Reshaping a nanobody against the protease Prp

The starting design is a 118-residue nanobody that sits against a helix and a neighbouring strand of the ribosomal processing cysteine protease Prp from Erysipelothrix sp. All structures and binding outcomes here are computed, not measured.

Target sequence: MVKVEVNQNKNRIVSIHISGHAYSADPGFDLVCAAVSSIGVGTLNALDELAHDDYDLVLIESDDPVIEIKEKNSNSVGNIVLETMLIQLKTLQESHPEHITIHTRR

Starting nanobody, numbered sequentially: QVQLVESGGGLVQPGGSLRLSCVDSRSFVILATRNWYRQAPGKERELVAALRASGSTNYADSVKGRFTISRDNAKNTVYLQMRDLKPEDTAVYYCNLERLSPGVEDPWGQGTQVTVSS

In silico complex, binder last:
């Protein structure tokens, strides 16, 4: 199961943490894991290019993969990018509810 | 601020070898194309080697078979292994990252001098 943990402050996303595996197919054929990775890595690159100074970005590419994004400073461009990321993850979850959990904390 | 730092340059005899390093000071590995360029005095900066995130590589004709680009993700480092060095390889060598957005400038290192002289 892919686990998405979202922290918010006053309805602004301040962190997203993605971990785990979808286990929707064998390794190399898991389309859900591929979609999550594409959304996550694409967002890391977008924040790096468009809002670099305002986020701490982590990518761990191992058997226990992690994508982590933490806001350092308020940035309106970065917040839109993060909202887009969450919308994309929720869109994917709607089609694959047994493989992705999204938990939002205030 | 992305900060790239080149090292490993120096003075070497023709036929010698050097390995250049480009360290990215970030806490994570950026999945972007990494390049080595060089610029000799009075000449324009030219692409020497490229390493795509996929692992595919591209080299200038003048260095094929002699230079190898590689990376170590655990150290956030890209290498240029230079073998069979020639006087015409004398230049300042720069690493960069290719940005995906057309409105964002590529980050560059400060450069490292390679001098090949008999």
């Amino acid at each position: 199961m892919v686990k998405v943990e979202v922290n918010q402050n006053k309805n602004r996303i301040v962190s997203i943490h993605i971990s785990g595996h979808a286990y929707s197919a064998d390794p190399g054929f898991d389309l859900v894991c591929a979609a999550v990775s594409s959304i996550g890595v694409g967002t890391l690159n977008a924040l790096d290019e468009l809002a670099h100074d305002d986020y701490d970005l982590v990518l761990i590419e191992s058997d226990d993969p992690v994508i982590e994004i933490k806001e350092k400073n308020s940035n309106s461009v970065g917040n839109i990018v993060l909202e887009t990321m969450l919308i994309q993850l929720k869109t994917l979850q709607e089609s694959h509810p047994e493989h992705i959990t999204i938990h939002t904390r205030r | 601020q992305v900060q790239l730092v080149e090292s490993g340059g120096g003075l070497v005899q023709p036929g010698g070898s050097l390995r250049l390093s480009c360290v990215d000071s970030r806490s994570f590995v950026i999945l972007a194309t990494r390049n080595w360029y060089r610029q000799a005095p009075g000449k324009e900066r030219e692409l020497v080697a490229a390493l795509r995130a996929s692992g595919s590589t591209n080299y200038a004709d003048s260095v094929k078979g002699r230079f190898t680009i590689s990376r170590d993700n655990a150290k956030n480092t890209v290498y240029l292994q230079m073998r069979d060095l020639k006087p015409e390889d004398t230049a300042v060598y720069y690493c960069n990252l290719e940005r995906l957005s057309p409105g964002v400038e590529d980050p560059w290192g400060q450069g490292t001098q390679v001098t090949v002289s008999s």

In the nanobody's CDR1 loop, Arg26 forms a salt bridge with Prp's Asp48, Phe28 lies across that aspartate and the strand from Leu57 to Leu59, and Leu31 meets Prp's Val41. In CDR3, Arg99 pairs with the same aspartate, while the backbones of Leu100 and Ser101 hydrogen-bond to Prp's Glu49. Each step mutates the best nanobody so far, the parent, and only predicted improvements carry forward.

Should Ile30 to Ser be avoided? Not necessarily, as predicted binding is about the same. This CDR1 isoleucine only grazes Prp's Asn45 and Asp48, and serine still brushes Asn45, so there seems little to lose.

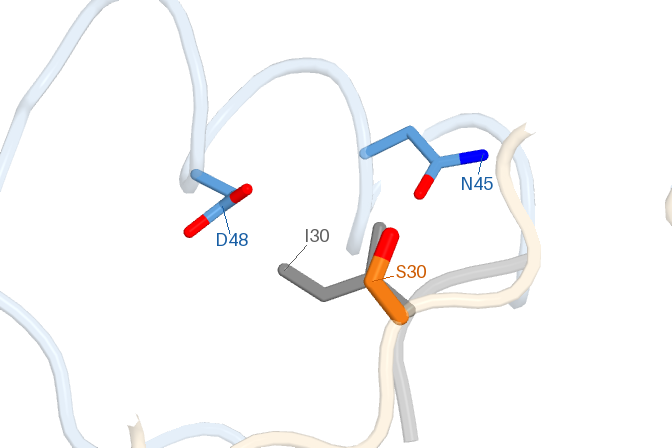
Ile30 to Ser near Prp's Asn45 and Asp48, with the old side chain gray, the new one orange and target residues blue. These views use one predicted model apiece and draw its polar contacts as dashes; a bond that most other predictions lack is treated as absent in the text.

Do Phe28 to Glu and Ser101 to Tyr make the nanobody stickier? No, it is predicted to be less sticky. The variant cannot be placed reliably, but swapping a ring for a negative charge beside Prp's Asp48 and nonpolar strand residues is plausibly costly.

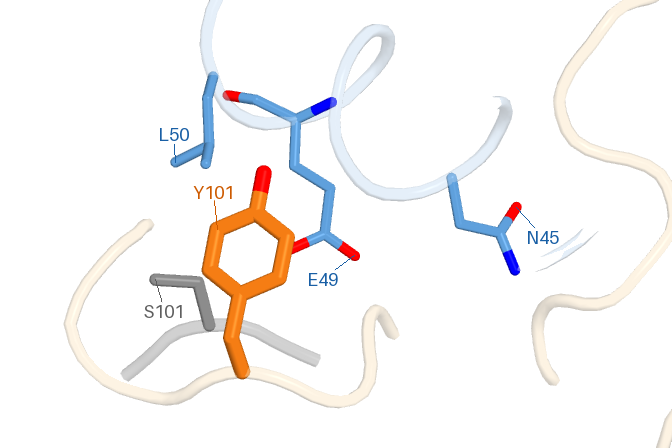
Ser101 to Tyr, laid onto the parent's pose near Prp's Asn45, Glu49 and Leu50.

With Arg99 to Asp and Leu100 to Tyr, would binding remain the same? No, it is predicted to decrease. The new contacts are uncertain, though aspartate cannot keep arginine's salt bridge to Prp's Asp48 and may be repelled.

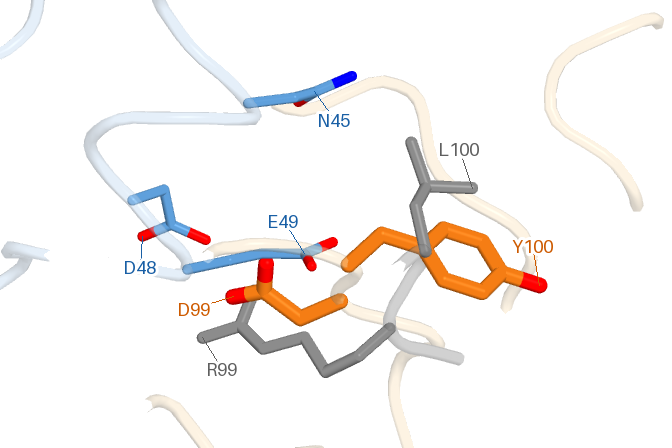
Arg99 to Asp and Leu100 to Tyr, overlaid on the parent near Prp's Asn45, Asp48 and Glu49.

What is the consequence of Leu100 to Met and Ser101 to Arg? Reduced predicted binding. Both original residues hold Prp's Glu49 through their backbones, and the variant has no dependable placement, so the contacts do not explain the loss.

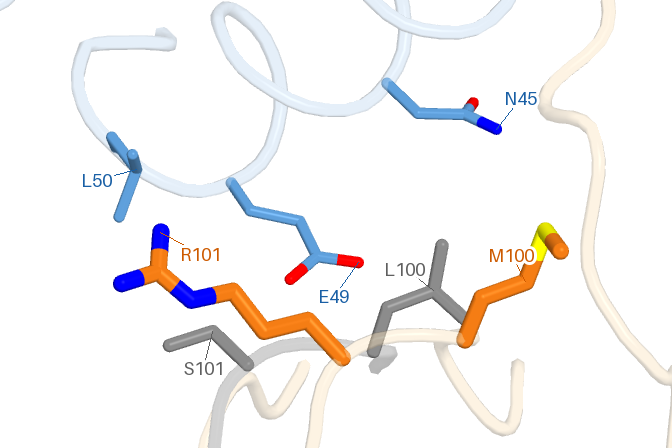
Leu100 to Met and Ser101 to Arg, overlaid on the parent near Prp's Asn45, Glu49 and Leu50.

Suppose Arg99 to His and Val104 to Tyr are introduced: what happens? Binding is expected to weaken. The fit is unresolved, but histidine, shorter and mostly uncharged, probably pairs poorly with Prp's Asp48. Tyrosine also adds bulk where valine skims Prp's Glu49 and Leu50.

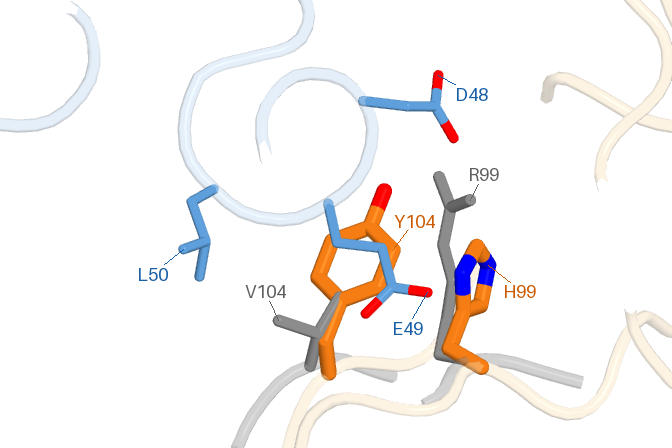
Arg99 to His and Val104 to Tyr beside Prp's Asp48, Glu49 and Leu50.

Where does Leu100 to Val with Ser101 to Gly stand? Behind the parent in predicted binding. No clear arrangement emerges, though a branched valine and a flexible glycine might unsettle the backbone that bonds to Prp's Glu49.

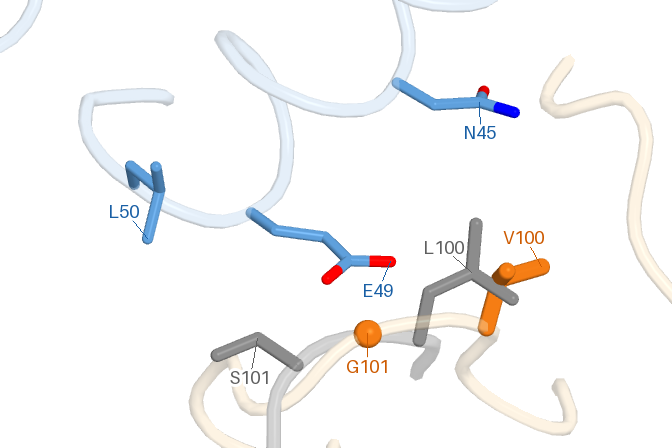
Leu100 to Val and Ser101 to Gly beside Prp's Asn45, Glu49 and Leu50.

Should Ile30 to Ser with Ala53 to Arg be avoided? No, the pair boosts predicted binding and joins the parent. In CDR2, where alanine has no lasting contact, the long, positive arginine forms a salt bridge with Prp's Glu61. Leu31 gains contact with Prp's Asn45, while Phe28 leaves Prp's Leu59. Since Ser30 alone is neutral, arginine probably supplies the gain.

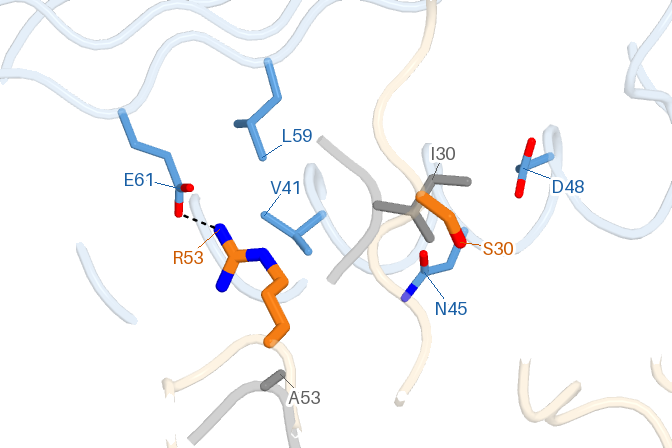
Ile30 to Ser and Ala53 to Arg with Prp's Asn45, Asp48 and Glu61.

Do Leu31 to Ser and Arg99 to Gly make the nanobody stickier? No, far less sticky in the prediction, with no trustworthy placement. Both side chains shrink, presumably giving up leucine's fit against Prp's Asn45 and arginine's bridge to Prp's Asp48.

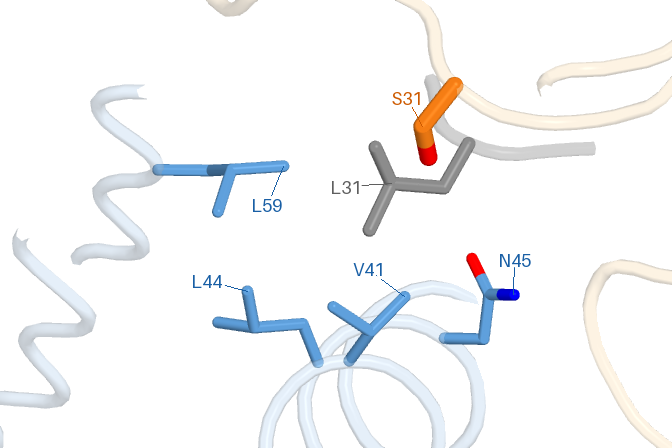
Leu31 to Ser, overlaid on the parent near Prp's Val41, Leu44, Asn45 and Leu59.

If Leu31 to Ile and Arg53 to Ala were the only differences, would binding hold steady? No, it is predicted to fall sharply. The geometry is uncertain, but alanine cannot bridge to Prp's Glu61, and isoleucine, branching nearer the backbone, may fit poorly against Prp's Asn45.

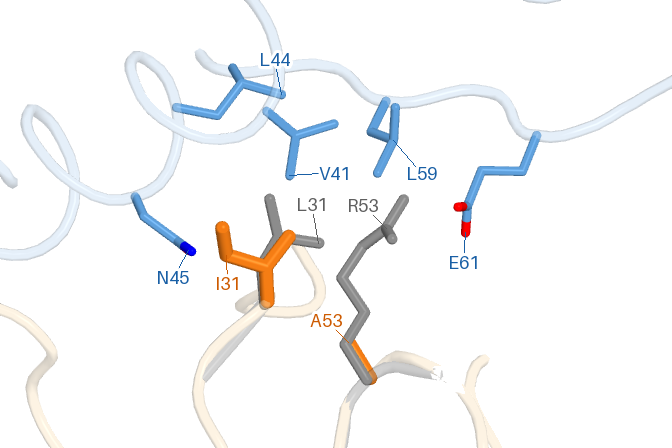
Leu31 to Ile and Arg53 to Ala, overlaid on the parent near Prp's Leu44, Asn45 and Glu61.

What follows from Ser30 to Trp and Val104 to Ile? Essentially unaltered predicted binding, so neither is kept. Tryptophan rests on Prp's Leu59, isoleucine on its Glu49, and the nanobody's Leu100 meets Prp's Asn45, yet the extra contact brings no clear benefit.

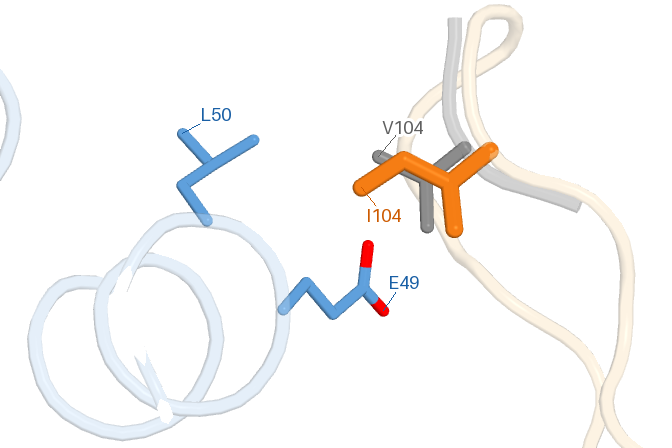
Val104 to Ile beside Prp's Glu49 and Leu50.

What happens if Arg53 to Phe and Arg99 to Leu are introduced? Modelled binding weakens. The variant's position is unclear, but neither nonpolar replacement can maintain the salt bridges to Prp's Glu61 and Asp48.

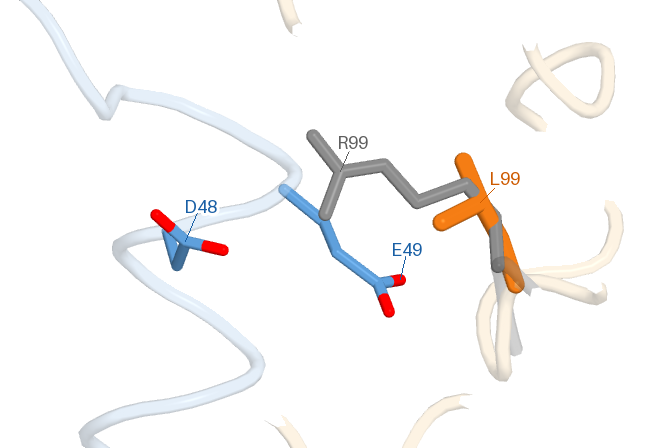
Arg99 to Leu beside Prp's Asp48 and Glu49.

Where do Arg26 to Lys and Ser30 to His leave the design? Far behind the parent in predicted binding, and without a reliable fit. Lysine keeps the charge but may miss arginine's geometry at Prp's Asp48. Position 30 accepts isoleucine, serine and tryptophan, which casts suspicion on lysine without clearing histidine.

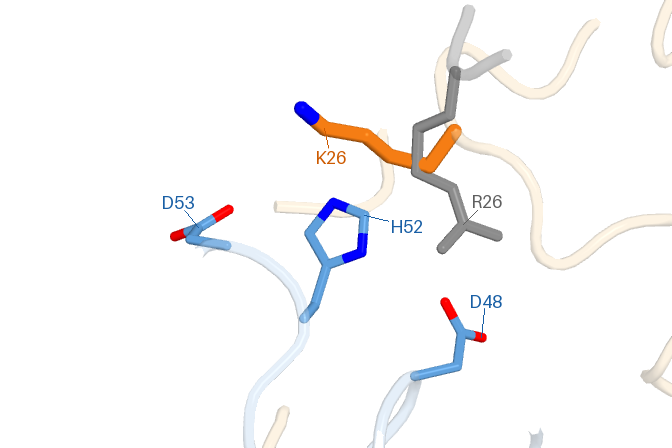
Arg26 to Lys, overlaid on the parent near Prp's Asp48, His52 and Asp53.

Should Phe28 to Ile be avoided? No, it improves predicted binding and is kept. The parent's ring touches Prp's Asp48 and Leu57, whereas isoleucine lies along Leu57, Val58 and Leu59, likely a better nonpolar match. The nanobody's Arg26 switches its bridge from Prp's Asp48 to Asp53, Ser30 hydrogen-bonds to Prp's Glu61, and Leu100 meets Prp's Asn45.

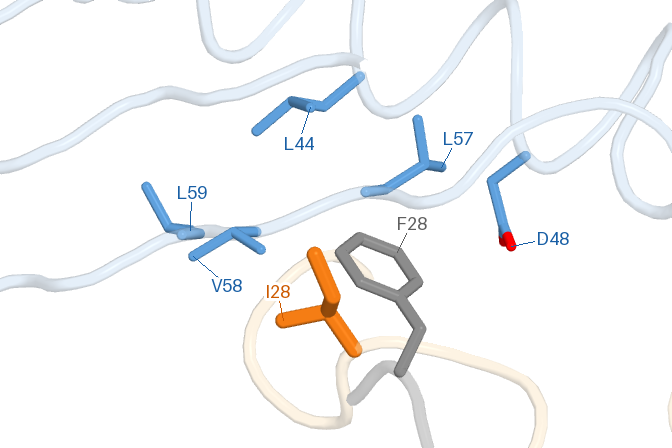
Phe28 to Ile beside Prp's Asp48, Leu57, Val58 and Leu59.

Do Ala32 to Tyr and Ser54 to Asp make the nanobody stickier? Yes, it is predicted to be stickier, and both carry forward. Neither original residue engages Prp steadily. Tyrosine, with its ring and hydroxyl, leans on and hydrogen-bonds to Prp's Asp48 and Glu49, although Arg26 loses its bridge to Prp's Asp53. Asp54 finds no steady partner, but its contribution cannot be separated from tyrosine's.

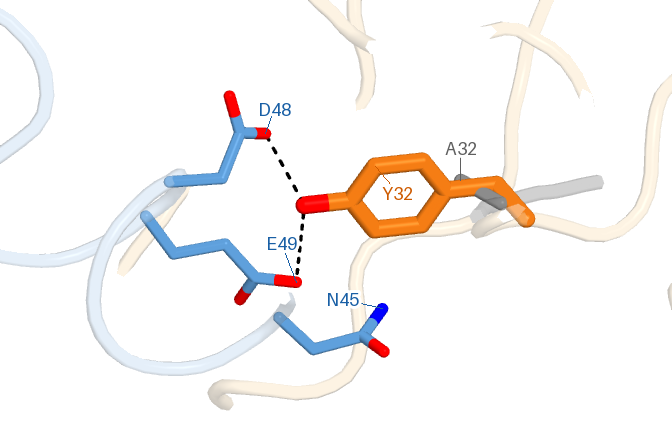
Ala32 to Tyr beside Prp's Asn45, Asp48 and Glu49.

With Arg26 to Glu and Arg99 to Asn, would binding stay the same? No, a steep drop is predicted. The arginines lie against Prp's His52 and bridge to its Asp48, respectively. The new contacts are unknown, but removing positive charges and adding a negative one probably suits this acidic surface badly.

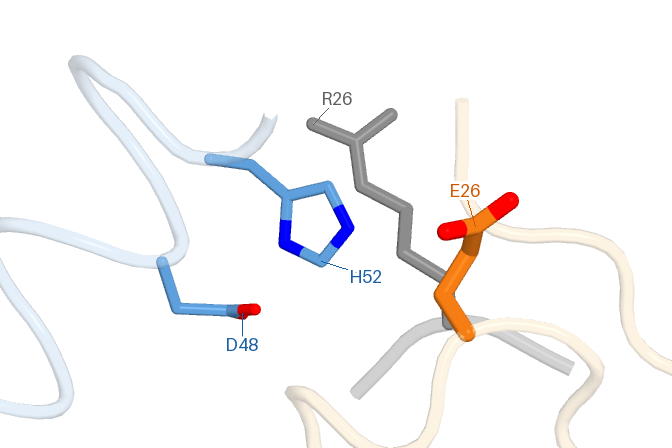
Arg26 to Glu, overlaid on the parent near Prp's Asp48 and His52.

What is the net effect of Arg52 to Leu and Gly103 to Ser? Enhanced predicted binding, so both enter the parent. The nanobody's position 52 has no stable contact before or after, serine just brushes Prp's Leu50, and Val104 settles against Prp's Glu49. These small shifts leave the gain largely unexplained.

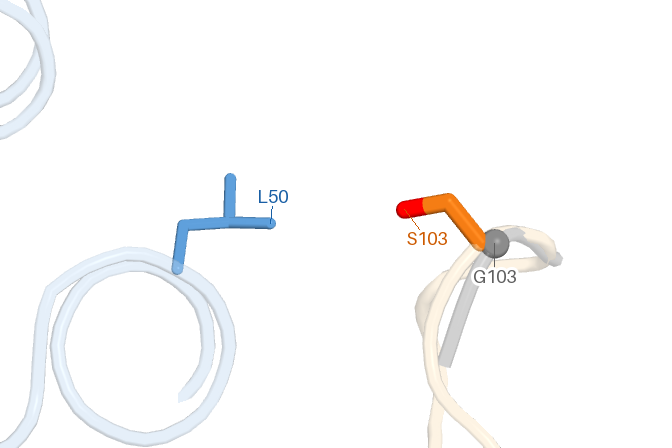
Gly103 to Ser beside Prp's Leu50.

Suppose Leu31 to Ile and Tyr32 to Trp are introduced: what then? Binding is expected to weaken greatly, with no convincing placement. Leucine nestles against Prp's Leu44 and Asn45, its backbone bonding to the latter, and isoleucine may disturb that fit. The bulkier tryptophan lacks tyrosine's hydroxyl for bonding to Prp's Asp48 and Glu49.

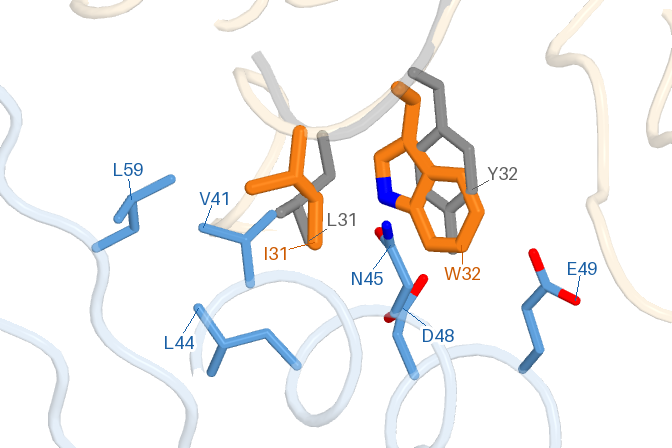
Leu31 to Ile and Tyr32 to Trp beside Prp's Leu44, Asn45, Asp48 and Glu49.

Where does Leu31 to Phe with Ser101 to Asp stand? Far behind the parent in computed binding. The arrangement is doubtful, but the ring may crowd Prp's Leu44 and Asn45, while aspartate brings a like charge near its Glu49.

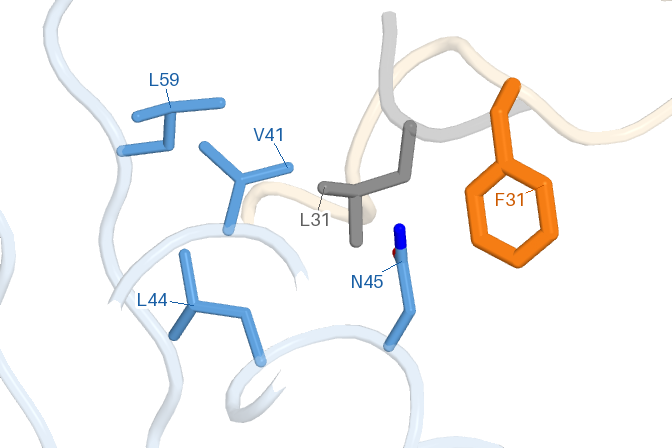
Leu31 to Phe beside Prp's Val41, Leu44, Asn45 and Leu59.

The best design overall: QVQLVESGGGLVQPGGSLRLSCVDSRSIVSLYTRNWYRQAPGKERELVAALLRDGSTNYADSVKGRFTISRDNAKNTVYLQMRDLKPEDTAVYYCNLERLSPSVEDPWGQGTQVTVSS

It carries Phe28 to Ile, Ile30 to Ser, Ala32 to Tyr, Arg52 to Leu, Ala53 to Arg, Ser54 to Asp and Gly103 to Ser. Its predicted binding is far better than the starting design's, with moderate confidence in the interface. Here Arg26 again bridges to Prp's Asp53, Arg53 hydrogen-bonds to Prp's Asn45, and Prp's Glu61 is held by the nanobody's Ser30 and framework Asn73.

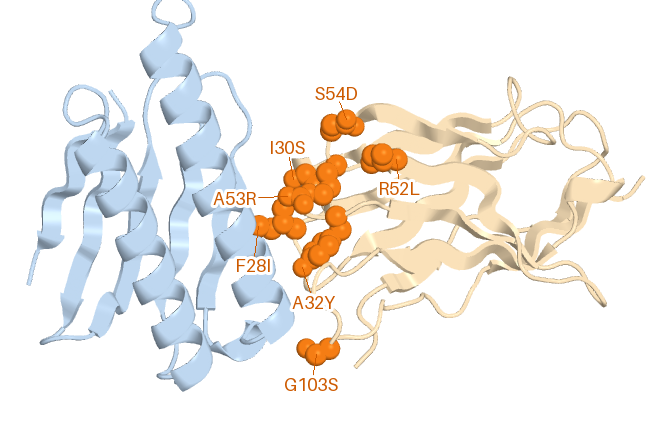
The final complex, with Prp pale blue, the nanobody pale orange and mutated side chains as orange spheres.

On Prp's acidic helix, the predictions favor positive charges and hydrogen-bond donors: the nanobody's Arg99 and Tyr32 at the target's Asp48 and Glu49, flanked by Arg26 and Arg53. They favor medium-sized nonpolar side chains nearby, with Ile28 on the target's strand and Leu31 against its Leu44 and Asn45. Leu100 and Ser101 supply backbone bonds, while position 30 tolerates several sizes.

The predictions disfavor variants that replace Arg26, Leu31 or Arg99, alter positions 100 and 101, or put acidic side chains beside the target's Asp48 and Glu49. Those losses all come from paired mutations, so the blame on any single position remains an inference.